# Design review: a nanobody against a bacterial PIN domain-containing protein

The target is a PIN domain-containing protein from Bacteria; many members of this family are nucleases that cut RNA. The binder, a nanobody, covers a patch with two characters. Its middle is largely nonpolar, built from strand and helix residues. Its rim is polar, with acidic side chains in the loops and exposed backbone that can take part in hydrogen bonds. Structures and effects alike are computed by a prediction model, and no experiment has confirmed any of them.

Target sequence: MSRHALVLDANILVRAVLGQRVFKLLDAHYRTTAFFAPDDAFADAAKYLPALFARRGLDWAAGANVLARLPALIQCVEESVYGEFEIQARQRIRDVRDWPVLASALALDCPVWTEDQDFFGSGVATWTTSTVTMYLTDTAK

Starting binder sequence: DVQLQESGGGLVQAGGSLRLSCAASGSLEDFYLVGWWRQAPGKEREFVARISRSGNISLADSVKGRFTISIDSAENTLALQMNRLKPEDTAVYYCFALGGGKYWGQGTQVTVSS

Predicted complex (target, then binder):
């Protein structure tokens, strides 16, 4: 029953709502990989998605439905879990707004799924959508 | 549904020691994170110590050198050994596990008198 763990940033949550590739990866792997995201990342996704849908002429009601389903695939972690790592995380990442994602990964001792170069050199392994399948299909020994 | 049950809290003089235990209905080694948080009156719940699934240990700066966290696999219990206790350590201590969901114990009171 051992499963890998991954922390997702807000952009990956946004991509899961906007397109099919990320959502399909989540849906295919959530039983064998534990997906996490900080409460801050969920809040950011919820803040930005309506305007993004409006700019693209997309139906936000449909997008809101997808966003509401993400917690079935991705566990939300609160600041009480990752907050002690704030100082350490802020010291390791250039964009201070990403500290909750890094702090969550530090607290859970697991990699981050992100497209953001700011995680390079943070001391935490990172996976992009193009590479994450290698991690998701790596079986525990 | 996982249940967590803390024990070992109590009243102790400053400089003293206590050992907290947390029994779990599921195997502690199957969680992604197990640990201890505490909440003093009028304050937010704060991190004390955790063990990741890979066995990496992290402690809050305020307790480093004084507290030790461990898992007893045979008893399936999470322990917090608290030494050189200070009045500032007075709080309700909560066992926490992160797995298929987030699971908190009901808490055990630790009171450190001067």
């Amino acid at each position: 029953m051992s499963r890998h763990a991954l922390v997702l940033d807000a952009n990956i949550l946004v991509r899961a709502v906007l397109g099919q590739r990320v959502f399909k990866l989540l849906d295919a792997h959530y039983r064998t990989t534990a997906f996490f995201a900080p409460d801050d990342a969920f809040a950011d996704a919820a803040k930005y998605l309506p305007a993004l849908f409006a700019r693209r002429g997309l139906d936000w009601a449909a997008g809101a439905n997808v966003l509401a389903r993400l917690p079935a695939l991705i566990q939300c972690v609160e600041e009480s879990v990752y907050g002690e790592f704030e100082i350490q995380a802020r010291q390791r990442i250039r964009d201070v707004r990403d500290w909750p994602v890094l702090a969550s990964a530090l607290a859970l001792d697991c990699p981050v799924w992100t497209e953001d170069q700011d995680f390079f050199g943070s001391g935490v392994a990172t996976w992009t959508t193009s590479t994450v399948t290698m991690y998701l299909t790596d079986t525990a020994k | 549904d996982v249940q967590l049950q803390e024990s070992g809290g109590g009243l102790v003089q400053a400089g003293g020691s206590l050992r907290l235990s947390c029994a779990a209905s599921g195997s502690l080694e199957d969680f992604y994170l197990v640990g201890w948080w505490r909440q003093a009156p009028g304050k937010e719940r704060e991190f004390v110590a955790r063990i990741s699934r890979s066995g990496n240990i992290s402690l809050a700066d305020s307790v480093k050198g004084r507290f030790t966290i461990s898992i007893d696999s045979a008893e399936n219990t999470l322990a917090l050994q608290m030494n050189r206790l200070k009045p500032e350590d007075t709080a309700v201590y909560y066992c926490f596990a992160l797995g298929g969901g987030k699971y908190w114990g009901q808490g055990t009171q630790v009171t450190v008198s001067s």

Numbering runs sequentially along each chain, so it does not follow standard antibody schemes.

In the starting model, the binder's CDR1 supplies Tyr32, which meets target residues Arg3, Ala5, Ala34 and Phe36, and Leu33, which meets target Ala107 and Leu108. In CDR2, binder residues Ser52, Ser54 and Asn56 all hydrogen-bond with target Asp109, while Arg50 and Arg53 reach target backbone. In CDR3, binder Leu98 sits between target Phe36 and Leu108, Gly99 bonds to target Gln75 through its own backbone, and Lys102 pairs with target Glu78. This design is the first current lead.

## R53S, L98W and G101W

The interaction made by the R53S, L98W and G101W variant is predicted to lose a large amount of strength against the current lead, which stays unchanged. Binder Arg53 had reached the backbone of target Arg3, Leu98 had filled the space by target Phe36 and Leu108, and Gly101 had only grazed target Gln75. None of the three replacements is placed with confidence, so there are no new contacts to read. Two bulky tryptophans may be too much for this part of CDR3, but the trial cannot separate them from the loss of Arg53.

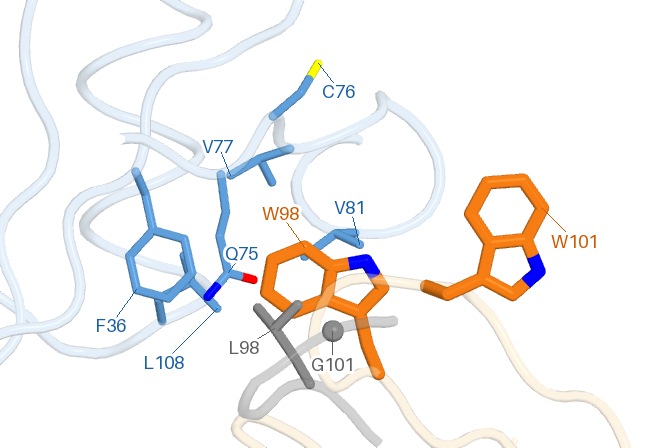
Close-up of L98W and G101W, with the old side chains in gray, the new ones in orange and target residues including Phe36, Gln75 and Leu108 in blue. In every panel, a dashed line is a polar contact in that particular model; only those that persist from model to model count as bonds in the text.

## S52R

The short version for S52R: likely worse binding, by a plain margin, so the current lead stands. Binder Ser52 is a small CDR2 residue that hydrogen-bonds with target Asp109 and lies against it. Arginine's positive charge might seem a good match for that aspartate, yet the model finds no reliable placement for it. Size is a possible reason, since arginine is far larger than serine.

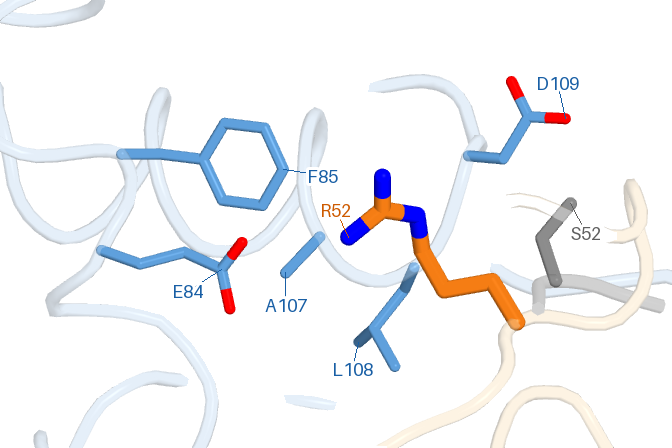
Close-up of S52R near target residues Glu84, Phe85, Ala107, Leu108 and Asp109.

## G99L

For this binder, G99L is predicted to be binding-neutral, and the current lead is kept. Binder Gly99, in CDR3, had a backbone hydrogen bond to target Gln75; Leu99 only brushes that residue. Elsewhere, binder Tyr32 gains contact with target Ser2, while Arg50 loses its bond to the backbone of target Ala107. These small gains and losses may roughly cancel.

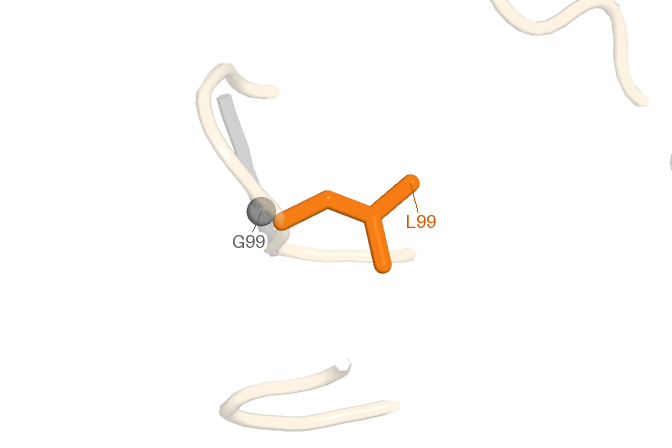
Close-up of G99L, where no target residue is close enough to be drawn.

## R50F and L98W

The binding outlook for R50F with L98W is strongly negative by prediction, and the pair is dropped. Binder Arg50, in CDR2, had hydrogen-bonded to the backbone of target Leu106 and Ala107, which phenylalanine's side chain cannot do. Binder Leu98 had again been resting between target Phe36 and Leu108. Neither new aromatic residue is confidently placed, and the trial does not show which mutation does the damage.

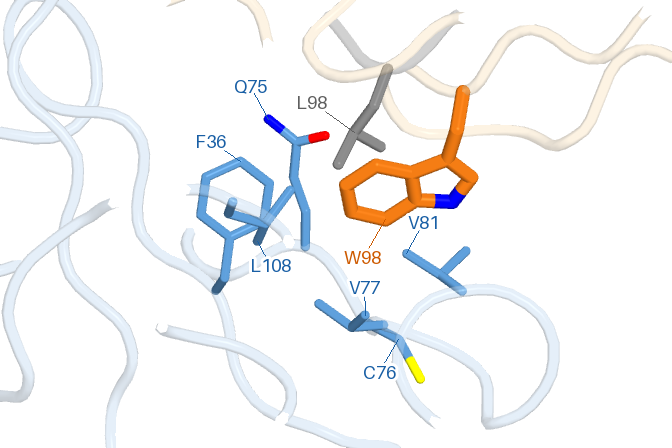
Close-up of L98W near target residues Phe36, Gln75, Cys76, Val77, Val81 and Leu108.

## Y32F and S58T

Together, Y32F and S58T are predicted to render the binder more potent at binding the target, and both carry forward into the current lead. Binder Tyr32 had a hydrogen bond to target Arg3. Phe32 gives that up but keeps the contacts with target Arg3, Ala5, Ala34 and Phe36 and adds His4. In CDR2, Thr58 settles against target Phe85, which Ser58 had only grazed. Extra nonpolar contact may outweigh the lost bond, though the two mutations are not tested apart.

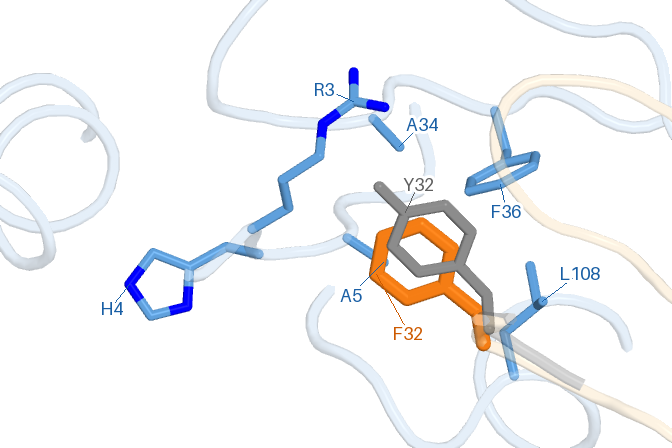
Close-up of Y32F near target residues Arg3, His4, Ala5, Ala34, Phe36 and Leu108.

## N56F, G100F and G101S

The combined N56F, G100F and G101S change is predicted to be neutral for binding, so none of it is kept. Binder Asn56 had bonded to target Asp109; Phe56 turns to target Phe85 instead. Phe100 spreads over target Arg31, Thr32, Thr33 and Ala34 and makes a backbone hydrogen bond to Gln75, while Ser101 stays marginal. Binder Leu33 loses its contact with target Ala107, and Trp37 loses its bond to the backbone of Ser80. New aromatic contact seems to be offset by losses elsewhere.

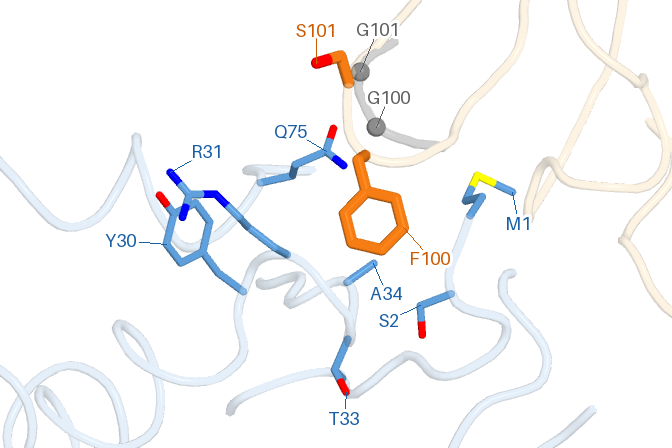
Close-up of G100F and G101S near target residues including Arg31, Thr33, Ala34 and Gln75.

## N56P

The interaction made by the N56P variant is predicted to lose strength against the current lead, which keeps Asn56. The asparagine's hydrogen bond to target Asp109 shrinks to a glancing touch, as proline's side chain has no polar group to replace it. Binder Arg50 also loses contact with target Ala107 and its bond to the backbone of Leu106, and binder Leu33 loses target Leu108. The drop may reflect both the missing bond and this wider loosening.

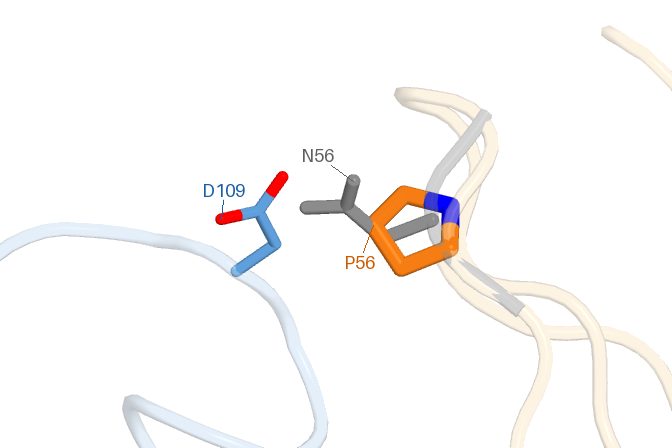
Close-up of N56P near target residue Asp109.

## G100S

The short version for G100S: likely no change, and the current lead keeps Gly100. This CDR3 glycine only grazed target Arg3 and Gln75, and Ser100 still grazes Gln75. A small, uncharged side chain apparently finds little to do here.

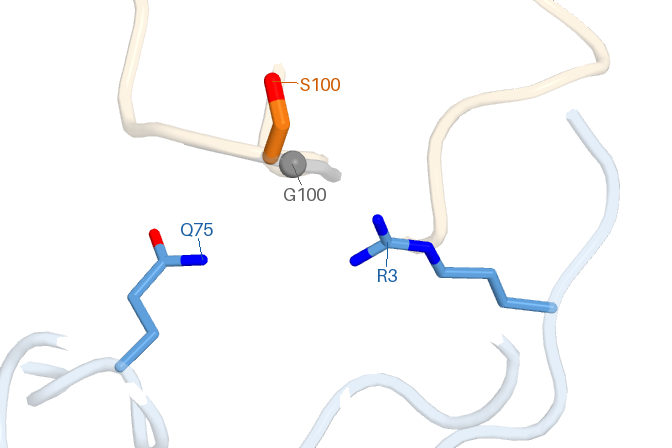
Close-up of G100S near target residues Arg3 and Gln75.

## F32M, L98F and G101H

For this binder, F32M, L98F and G101H together are predicted to hinder binding, and all three are dropped. Met32 keeps target Ala5 and Phe36 and gains Leu108, but loses Arg3, His4 and Ala34. Phe98 actually touches more of the target, adding Val77 and Val81, while His101 remains at the edge of Gln75. Binder Phe96 loses Val81, and Trp37 loses its bond to the Ser80 backbone. Extra contact at position 98 does not rescue the set, and the blame cannot be assigned to one mutation.

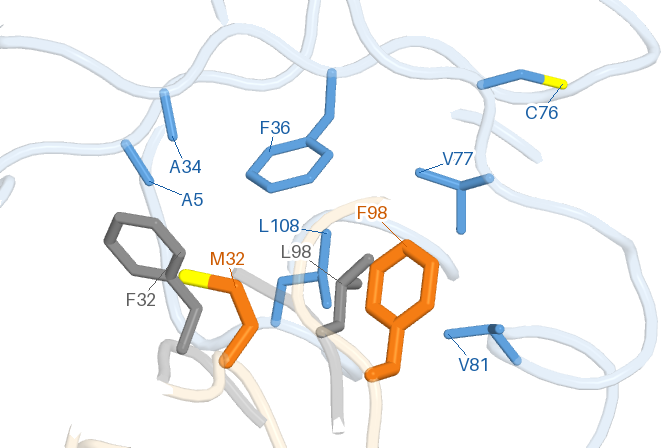
Close-up of F32M and L98F near target residues including Ala5, Phe36, Val77, Val81 and Leu108.

## F32P

The binding outlook for F32P is strongly negative by prediction, and Phe32 stays in the current lead. The phenylalanine lies across target Arg3, His4, Ala5, Ala34 and Phe36, at the heart of the CDR1 contact. Proline is smaller and not aromatic, and the model cannot place it reliably. Losing that broad nonpolar face is a likely cause, and here the mutation stands alone.

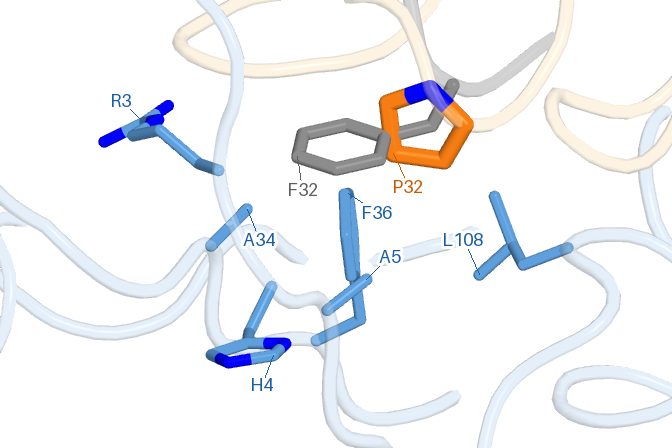
Close-up of F32P near target residues Arg3, His4, Ala5, Ala34, Phe36 and Leu108.

## S54F and G99W

S54F with G99W is predicted to render the binder less potent at binding the target, so the current lead is unchanged. Phe54 still lies against target Asp109 but gives up the serine's hydrogen bond. Trp99 loses the backbone bond to target Gln75 and merely skims it. A nonpolar ring is a poor chemical partner for a charged aspartate, which may contribute, but the two mutations are not separated.

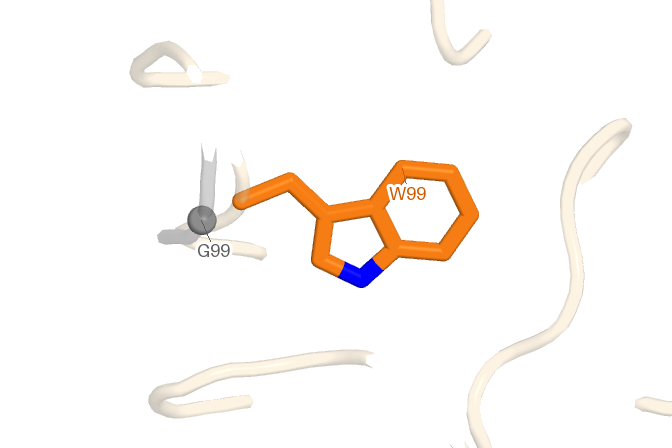
Close-up of G99W, where no target residue is close enough to be drawn.

## S54N

The S54N change is predicted to help binding, and Asn54 joins the current lead. Binder Ser54 made one kind of contact with target Asp109, a hydrogen bond to its side chain. Asn54 keeps that, adds a bond to the Asp109 backbone and lies against the residue as well. The longer, still polar side chain probably accounts for the gain.

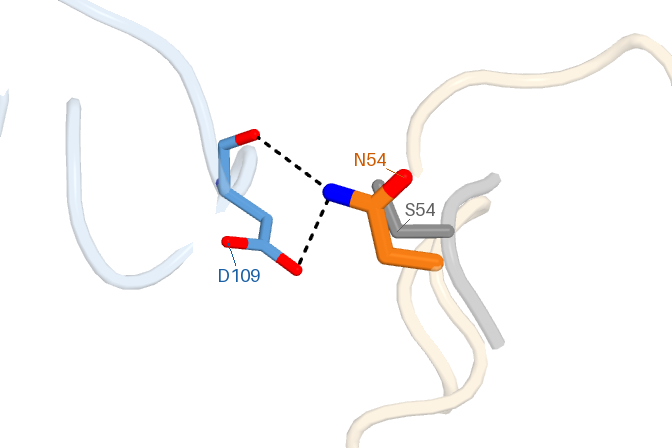
Close-up of S54N near target residue Asp109.

## G100D

The interaction made by the G100D variant is predicted to gain strength over the current lead, and Asp100 is carried forward. The contacts do not explain this well: the backbone bond from Gly100 to target Gln75 disappears, Asp100 only grazes target Arg3 and Gln75, and binder Phe32 loses His4. Attraction between the new negative charge and nearby Arg3 is possible, but the model shows no salt bridge.

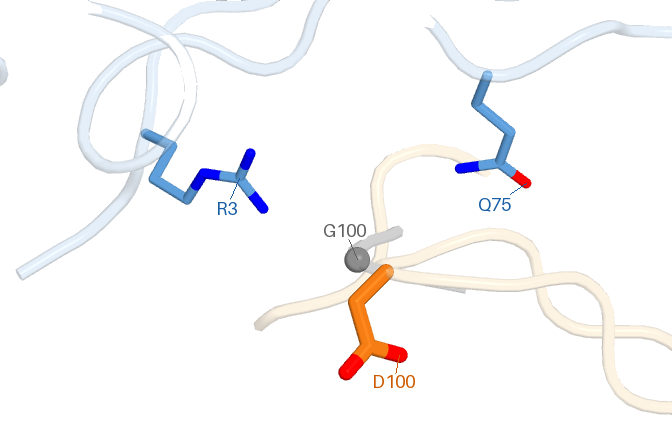
Close-up of G100D near target residues Arg3 and Gln75.

## R53A, N54V and L98F

The short version for R53A, N54V and L98F: likely much worse binding, and the current lead stands. The trial removes Arg53's reach to the target Arg3 backbone and Asn54's bonds to Asp109, and it enlarges Leu98. No replacement is confidently placed. Alanine and valine cannot make side-chain hydrogen bonds, which is a plausible part of the loss, but the shares are unknown.

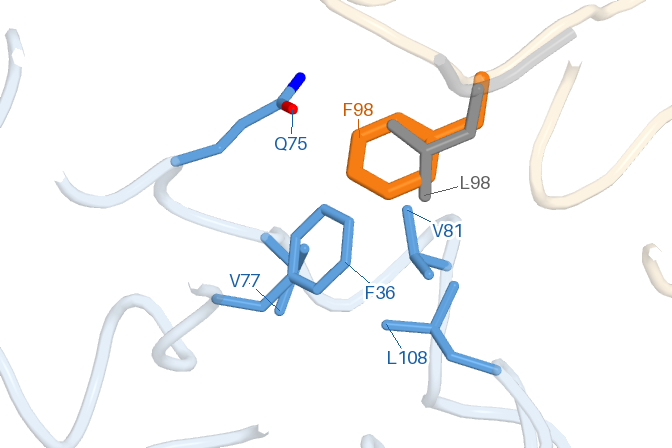
Close-up of L98F near target residues Phe36, Gln75, Val77, Val81 and Leu108.

## N56F and D100A

For this binder, N56F with D100A is predicted to hinder binding severely, and neither is kept. Phe56 swaps target Asp109 for Phe85, and Ala100 regains a backbone bond to Gln75. Binder Arg50 even forms a salt bridge with target Glu84. Against that, binder Leu33 loses both Ala107 and Leu108, and Trp37 loses the Ser80 backbone. The lost nonpolar contact may matter, but the contacts do not fully explain so large a drop.

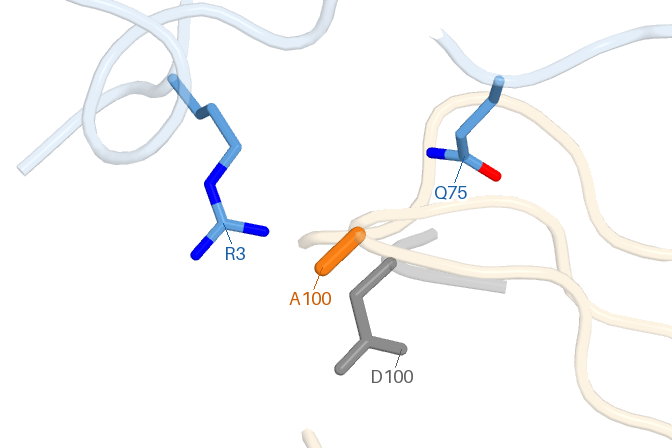
Close-up of D100A near target residues Arg3 and Gln75.

## L33I, L59I and K102Q

The binding outlook for L33I, L59I and K102Q together is positive by prediction, and all three enter the current lead. Ile33 holds the same target residues as Leu33, Ala107 and Leu108, and position 59 has no steady target contact either way. Gln102 gives up the lysine's salt bridge with target Glu78, keeps the bond to the Cys76 backbone and adds one to Gln75. That polar exchange is the clearest change in contacts, though it cannot be credited alone.

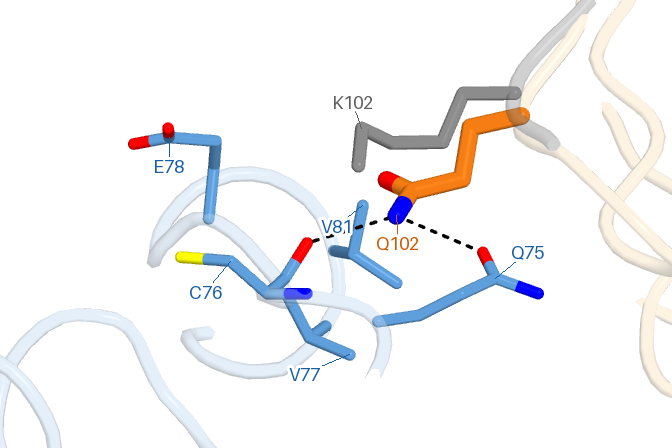
Close-up of K102Q near target residues including Gln75, Cys76, Val77 and Glu78.

## R50I

R50I is predicted to render the binder neither more nor less potent at binding the target, so Arg50 remains. Ile50 loses the arginine's bond to the backbone of target Ala107 and its contact with that residue, but lies against Phe85 instead. A nonpolar contact may simply replace a polar one.

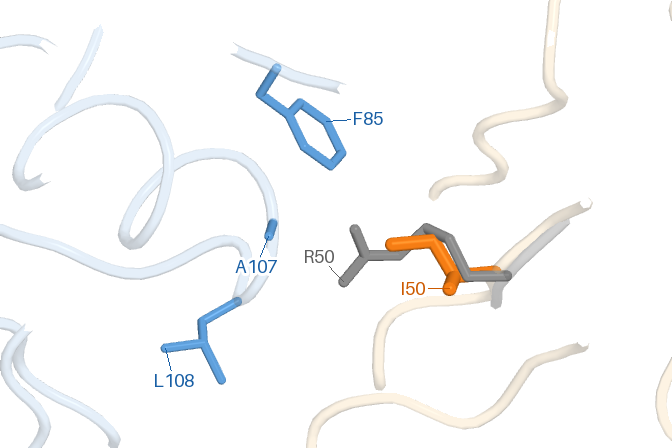
Close-up of R50I near target residues Phe85, Ala107 and Leu108.

## The best design

The overall best is the lead left by L33I, L59I and K102Q, which also carries Y32F, S58T, S54N and G100D. It is predicted to bind far better than the starting design.

Final binder sequence: DVQLQESGGGLVQAGGSLRLSCAASGSLEDFFIVGWWRQAPGKEREFVARISRNGNITIADSVKGRFTISIDSAENTLALQMNRLKPEDTAVYYCFALGDGQYWGQGTQVTVSS

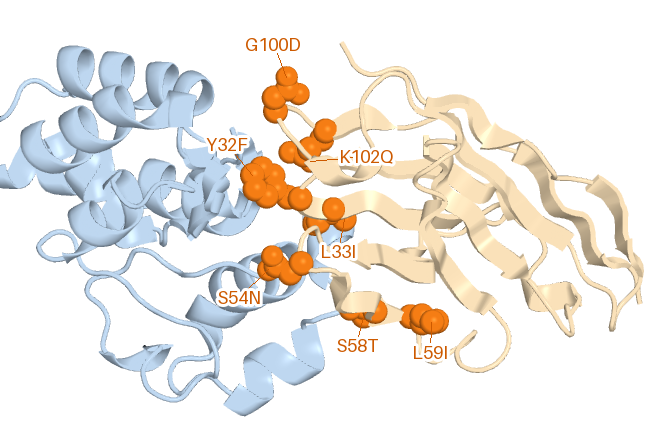
The whole final complex, with the target in pale blue, the binder in pale orange and the side chains that differ from the start as orange spheres.

## What this target wants from a binder

At the nonpolar center, the predictions favor a flat aromatic residue at binder position 32, where phenylalanine covers target residues from Arg3 to Phe36. Proline there is strongly disfavored, and methionine appears only in a losing set. Position 33 suits a branched nonpolar residue facing target Ala107 and Leu108. Leucine at 98 is the safe choice: every trial that enlarges it does worse, though always alongside other mutations.

Around target Asp109, the predictions favor compact polar side chains: serine at 52, asparagine at 54 and asparagine at 56. Arginine at 52 and proline at 56 each do worse alone. Phenylalanine at 54 or 56 never produces a gain, but it is tested only in company. Arg53 is worth keeping for its reach to the Arg3 backbone, with the same doubt, as it is replaced only in losing sets.

Elsewhere there is more freedom. Position 50 tolerates isoleucine, and position 99 tolerates leucine, so their hydrogen bonds look replaceable. Aspartate is favored at 100, for reasons the contacts leave open. Threonine at 58 and glutamine at 102 belong to winning sets, which suggests that contact with target Phe85 is useful and that the salt bridge to Glu78 is not essential. Above all, the predictions advise against adding bulk on the assumption that more contact means better binding.